User: How does this starting minibinder sit on its target, the UPF0223 protein YfdD from Lentilactobacillus kefiri?

Target: MADGYEYPLIDGLNVDEIIDVVNFYQMVEQAYEQSGGVKRSDFLAAYRKFQKILPSKMEEKQLEREFENRSGYDAYQVIKASKDAQSVNLKIHEA

Starting design: DEEKLSEEEIYEMEEEFEQSLAKFQQNFIERAAEELEEAAGGDDPEEVIKRLERRFRRFLNAEEQLRKQFDRIIEKHLRQ

Model: Two binder helices form the interface. Their Phe17, Phe24, Leu66 and Phe70 cover a hydrophobic patch made of the target's Val15, Ile18, Ile19 and Val22. Binder Arg54, Arg55 and Arg58 face the target's acidic Asp3, Glu29 and Glu33, while binder Asn61 and Gln65 hydrogen-bond to the backbone of its N-terminal loop. All structures and binding effects here are predicted, not measured. Each round makes substitutions in the working design, initially this one, and is compared with it.

User: What does Arg58Met+Asn61Phe do?

Model: It is predicted to bind far worse. Arg58 forms salt bridges with target Asp3, Glu29 and Glu33, and both replaced residues hydrogen-bond to target Tyr5. The variant has no reliable pose, so its contacts are unknown, though losing these polar anchors is a plausible cause.

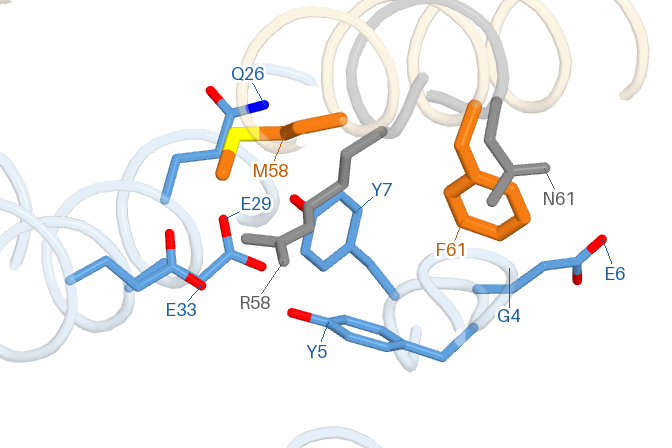
Arg58Met+Asn61Phe is laid onto the earlier pose near Tyr5, Glu29 and Glu33, with old side chains gray, new ones orange and target residues blue. Only one of the repeated predictions is pictured each time, with dashes for its possible hydrogen bonds; the discussion ignores those that don't recur across predictions.

User: And Arg55Ala+Ile73Phe?

Model: The pair is computed to be unfavorable. Arg55's salt bridge to target Glu33 goes, as does Ile73's packing against target Asn14. Neither replacement makes a lasting contact, so either loss could be responsible.

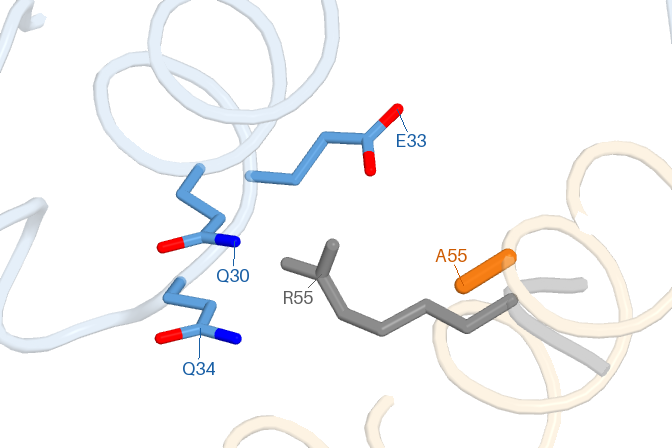
Arg55Ala is shown near target Gln30, Glu33 and Gln34.

User: How does Ser20Ala+Phe70Val fare?

Model: It is predicted to bind worse. Position 20 trades a hydrogen bond to target Asp16 for packing against Ile19. Val70 still reaches target Val15, but offers less hydrophobic surface than phenylalanine. The two effects cannot be separated.

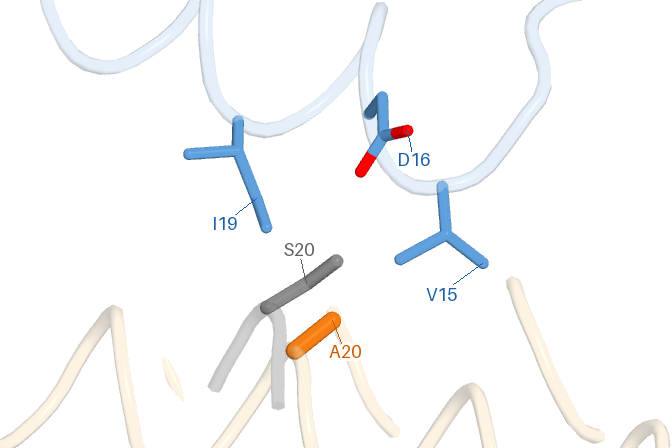
Ser20Ala is shown with target Val15, Asp16 and Ile19.

User: What about Glu53Asp?

Model: Predicted binding is about the same. Neither acid steadily touches the target, although binder Arg58 loses its hydrogen bond to target Tyr5. The working design stays as it is.

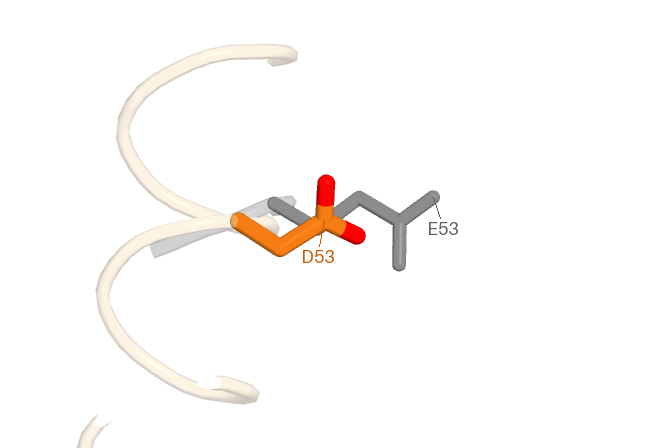
Glu53Asp is shown, with no target residue close enough to draw.

User: What comes of Phe24Met+Arg51Ala?

Model: This is computed to be strongly unfavorable. Phe24 rests on target Ile19 and Val22, whereas methionine only grazes Gln26. Alanine gives up Arg51's faint contact with target Glu33, and binder Arg54 also loses its salt bridge there. Both the hydrophobic and charged regions seem disturbed.

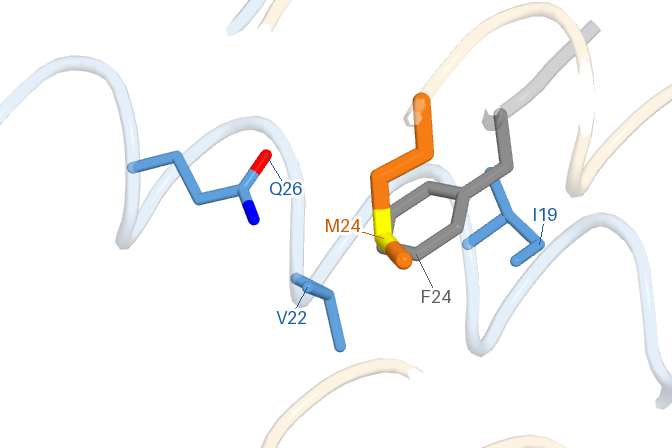
Phe24Met is shown against target Ile19, Val22 and Gln26.

User: And Arg31Asn?

Model: The computed effect is neutral. Hydrogen bonds to target Asn23 and Gln26 give way to light contact with Gln30 and Gln34, while binder Phe24 gains packing on Gln26. Those bonds appear dispensable, but the substitution is not carried forward.

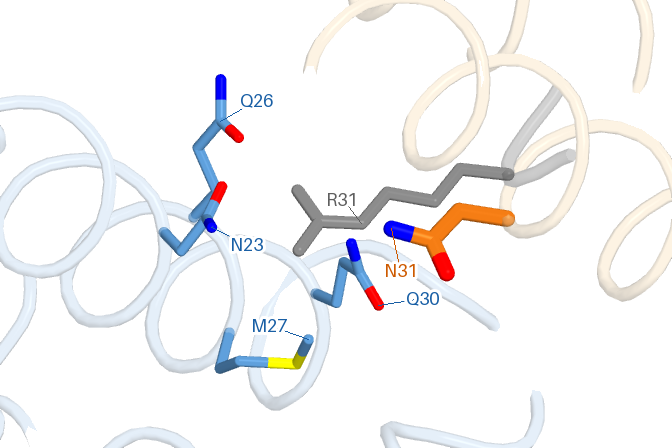
Arg31Asn is shown near target Asn23, Gln26 and Gln30.

User: What does Gln69Trp give?

Model: It is predicted to bind worse. Glutamine lies against target Leu9 and Ile18; tryptophan keeps Ile18 but exchanges Leu9 for Val15. The bulky ring may fit this edge of the patch poorly, though the contacts do not settle it.

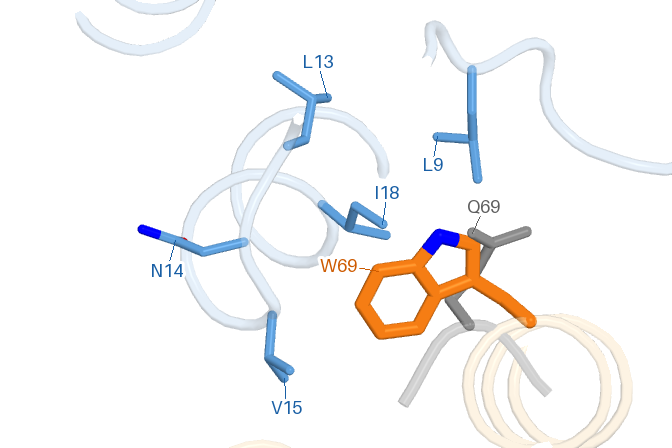
Gln69Trp is shown with target Leu9, Val15 and Ile18.

User: How about Arg58Ser?

Model: Serine is computed to be unfavorable. It hydrogen-bonds to target Tyr7, but loses arginine's salt bridges and its contacts with Tyr5. Together with the methionine variant, this suggests the acidic cluster needs a long, positive side chain here.

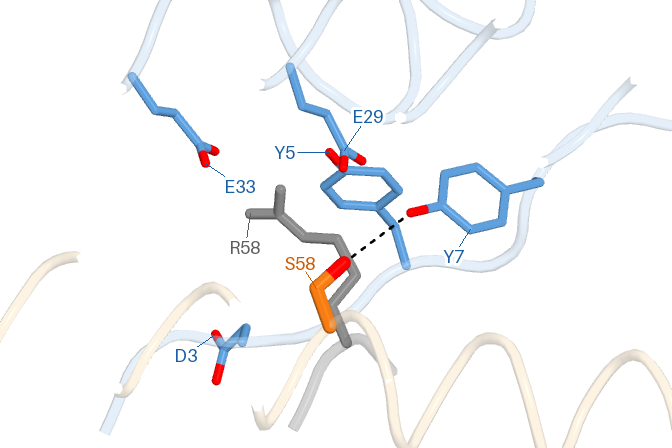
Arg58Ser is shown among target Asp3, Tyr5, Tyr7, Glu29 and Glu33.

User: What does Phe24Met do alone?

Model: It is predicted to bind worse. Packing on target Ile19 and Val22 shrinks to a brush with Ile19, so a flexible chain seems a poor substitute for the broad ring. The drop is smaller than with Arg51Ala included, hinting that binder Arg51, which here packs against target Glu33, also contributes.

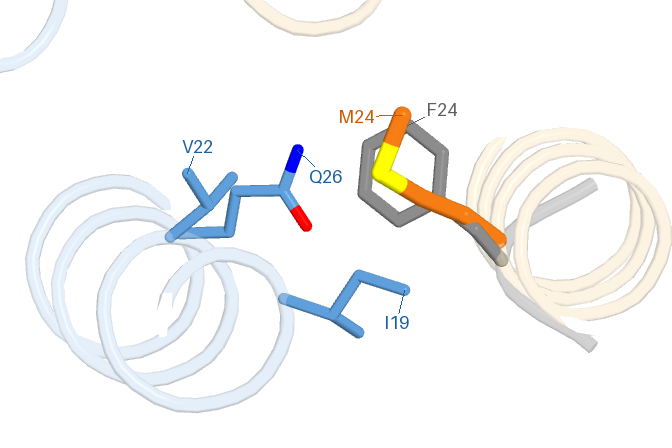
Phe24Met is shown beside target Ile19, Val22 and Gln26.

User: And Glu35Lys?

Model: The charge reversal is computed to be unfavorable. Lysine keeps glutamate's packing on target Gln34 and adds Gln30. However, binder Arg54 loses its salt bridge to target Glu33, and binder Gln69 its contact with Leu9, so the cost may be indirect.

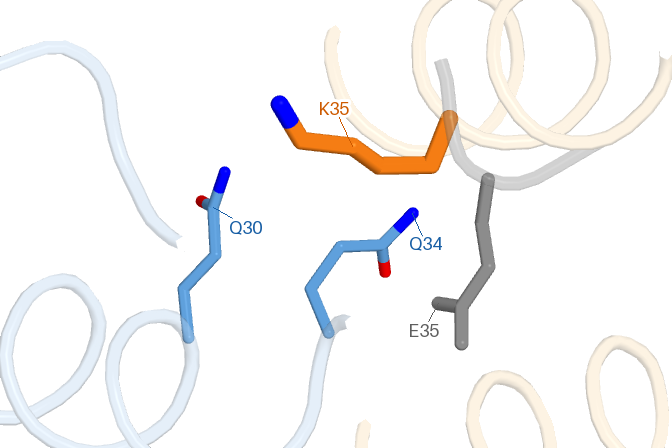
Glu35Lys is shown with target Gln30 and Gln34.

User: What happens with Glu35Ser+Arg54Tyr?

Model: The variant is predicted to bind worse. Serine replaces packing on target Gln34 with a hydrogen bond. Tyrosine packs against target Asp3 and Glu33 and hydrogen-bonds to the latter, but lacks arginine's salt bridges to them. Neither substitution can be singled out.

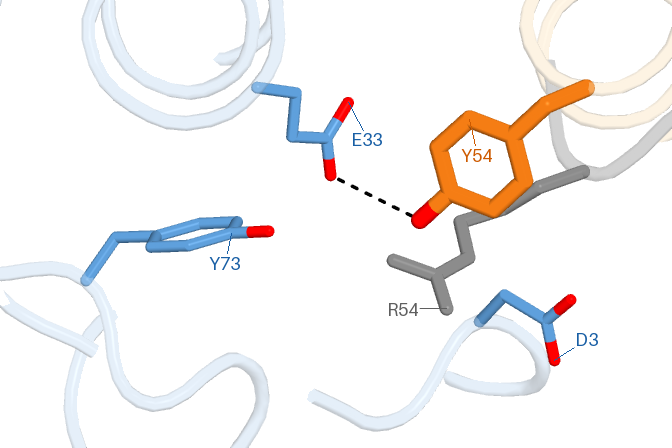
Arg54Tyr is shown near target Asp3, Glu33 and Tyr73.

User: What about Glu34Ile?

Model: Predicted binding is essentially unchanged. The glutamate has no stable target contact and isoleucine only skims target Gln34, probably too little to matter. It is not kept.

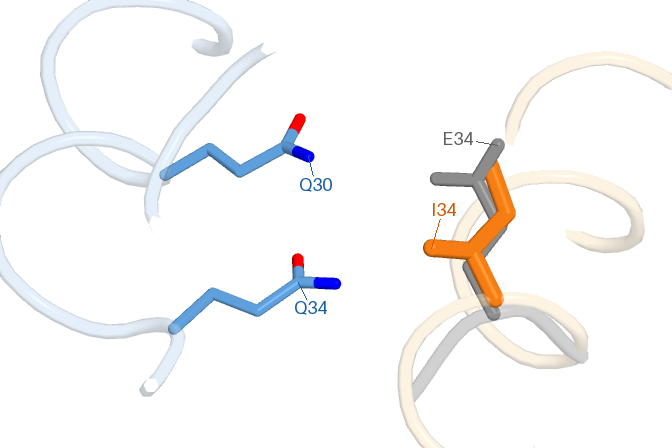
Glu34Ile is shown near target Gln30 and Gln34.

User: How does Leu66Asn turn out?

Model: It is predicted to bind far worse. Leucine packs on target Ile18 and Ile19, while asparagine retains only Ile18. Binder Gln65 also lets go of target Glu6 and Tyr7. Burying a polar amide against hydrophobic side chains is probably costly, and appears to unsettle the neighboring contacts.

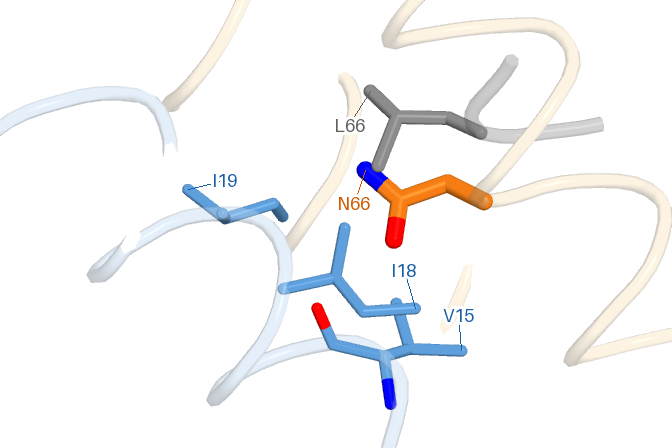
Leu66Asn is shown against target Val15, Ile18 and Ile19.

User: And Ser20Asn?

Model: This is computed to be unfavorable. Asparagine preserves the hydrogen bond to target Asp16 and adds packing on Ile19. Yet binder Glu16 now lies close to that aspartate, and repulsion between the acids may outweigh the gain. Binder Gln69 also loses target Leu9.

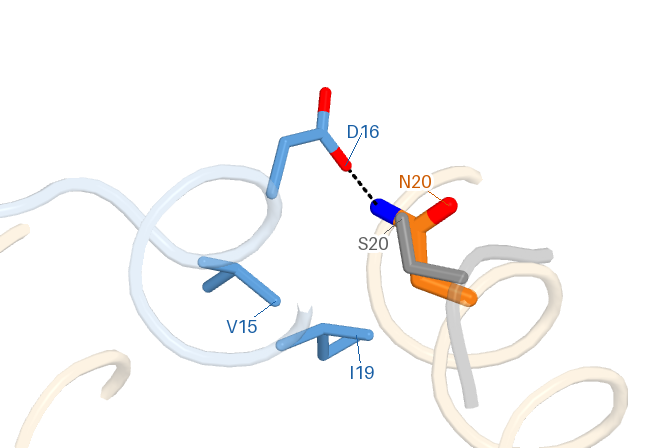
Ser20Asn is shown with target Val15, Asp16 and Ile19.

User: What does Arg54Gly do?

Model: It is predicted to bind better and becomes the working design. Glycine gives up the salt bridges to target Asp3 and Glu33, keeping only a trace of contact with Asp3. Meanwhile, binder Arg58 gains a hydrogen bond to Asp3's backbone and packs on Gly4, and binder Arg51 settles against Glu33. Some contacts fade elsewhere, but removing the side chain may give these arginines room that neither arginine nor tyrosine allows.

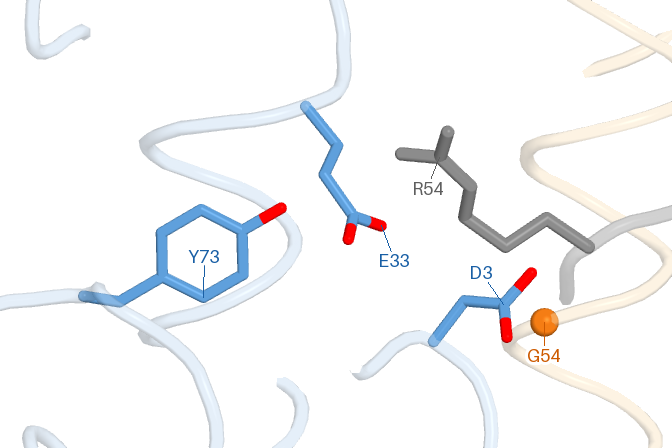
Arg54Gly is shown near target Asp3, Glu33 and Tyr73.

User: What about Glu35Ile+Asn61Leu on that background?

Model: The pair is computed to be favorable and joins Gly54 in the working design. Isoleucine keeps the packing on target Gln34. Asn61 hydrogen-bonds to the backbone of target Gly4 and Tyr5 and touches Glu6; leucine instead packs on Tyr5 and Glu6. Nonpolar contact may suit these spots, and removing a negative charge may help against an acidic target, though lysine at 35 shows that charge alone is not enough. Neither substitution can take sole credit.

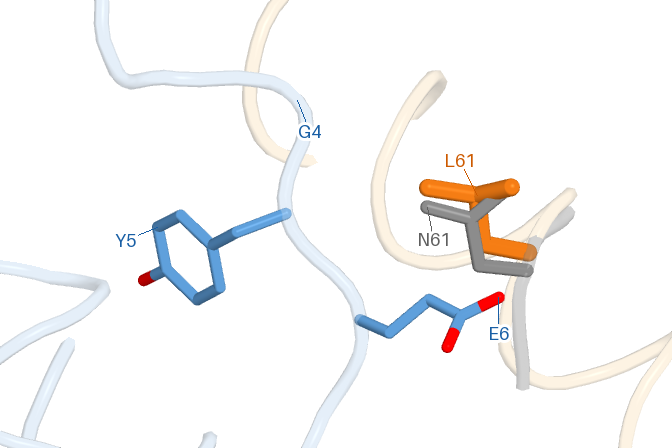
Asn61Leu is shown beside target Gly4, Tyr5 and Glu6.

User: And Ile73Glu?

Model: It is predicted to bind about equally well and is not adopted. Isoleucine by now only brushes target Asn14 and Val15. Glutamate packs on Asn14 and hydrogen-bonds to Val15's backbone, and binder Gln69 gains contact with both. Binder Phe70 loses Val15, however, so the changes may cancel.

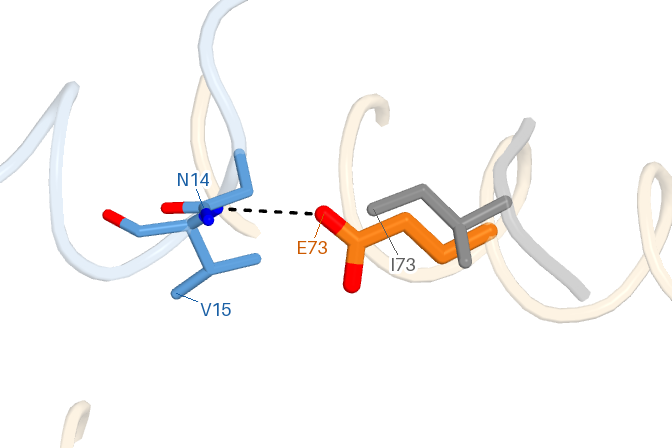
Ile73Glu is shown with target Asn14 and Val15.

User: What does Gly41Glu+Ile73Glu give?

Model: The computed effect is again neutral, leaving the working design unchanged. Position 41 makes no steady contact either way. Glu73 again bonds to the backbone of target Val15, with the same shifts at binder Gln69 and Phe70, while binder Asp43 loses its hydrogen bond to target Ser35.

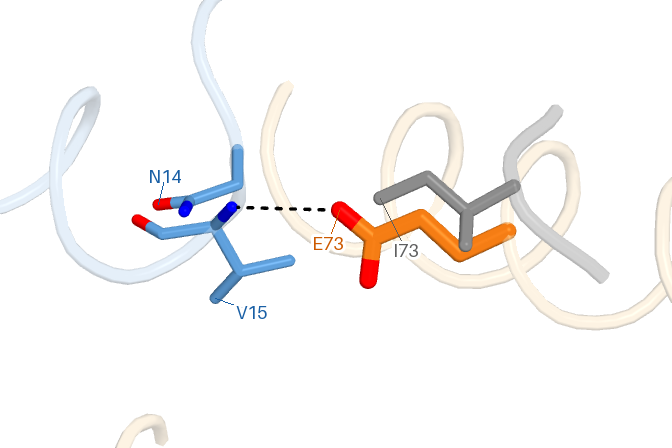
Ile73Glu is shown near target Asn14 and Val15.

User: Which design is best overall, and what does this target want?

Model: The best carries Glu35Ile+Arg54Gly+Asn61Leu. It is predicted to bind far better than the start, with a confidently modelled interface.

Final design: DEEKLSEEEIYEMEEEFEQSLAKFQQNFIERAAEILEEAAGGDDPEEVIKRLEGRFRRFLLAEEQLRKQFDRIIEKHLRQ

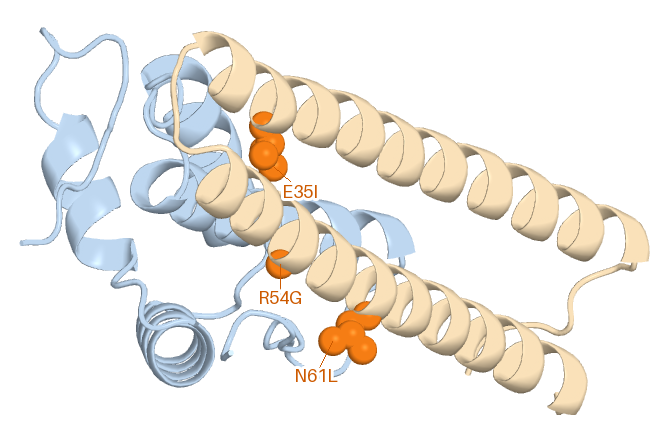
The final complex shows the target in pale blue and the binder in pale orange, with side chains that differ from the start as orange spheres.

The predictions favor hydrophobic cover for the target's Val15, Ile18, Ile19 and Val22, particularly an aromatic ring at binder position 24 and leucine at 66, supported by Phe17 and Phe70. At the target's acidic Asp3, Glu29 and Glu33, they favor a long, positive Arg58, joined in the final model by binder Arg51, Arg55 and Arg57, with glycine apparently making room at 54. Binder Ile35 and Leu61 are favored as a pair, resting on target Gln34 and the N-terminal loop, and a small hydrogen-bonding Ser20 suits target Asp16.

Binder positions 31, 34, 41, 53 and 73 tolerate some change. The predictions argue against a polar residue at 66, methionine at 24, tryptophan at 69, lysine at 35, losing Arg58, or drawing a binder acid toward target Asp16.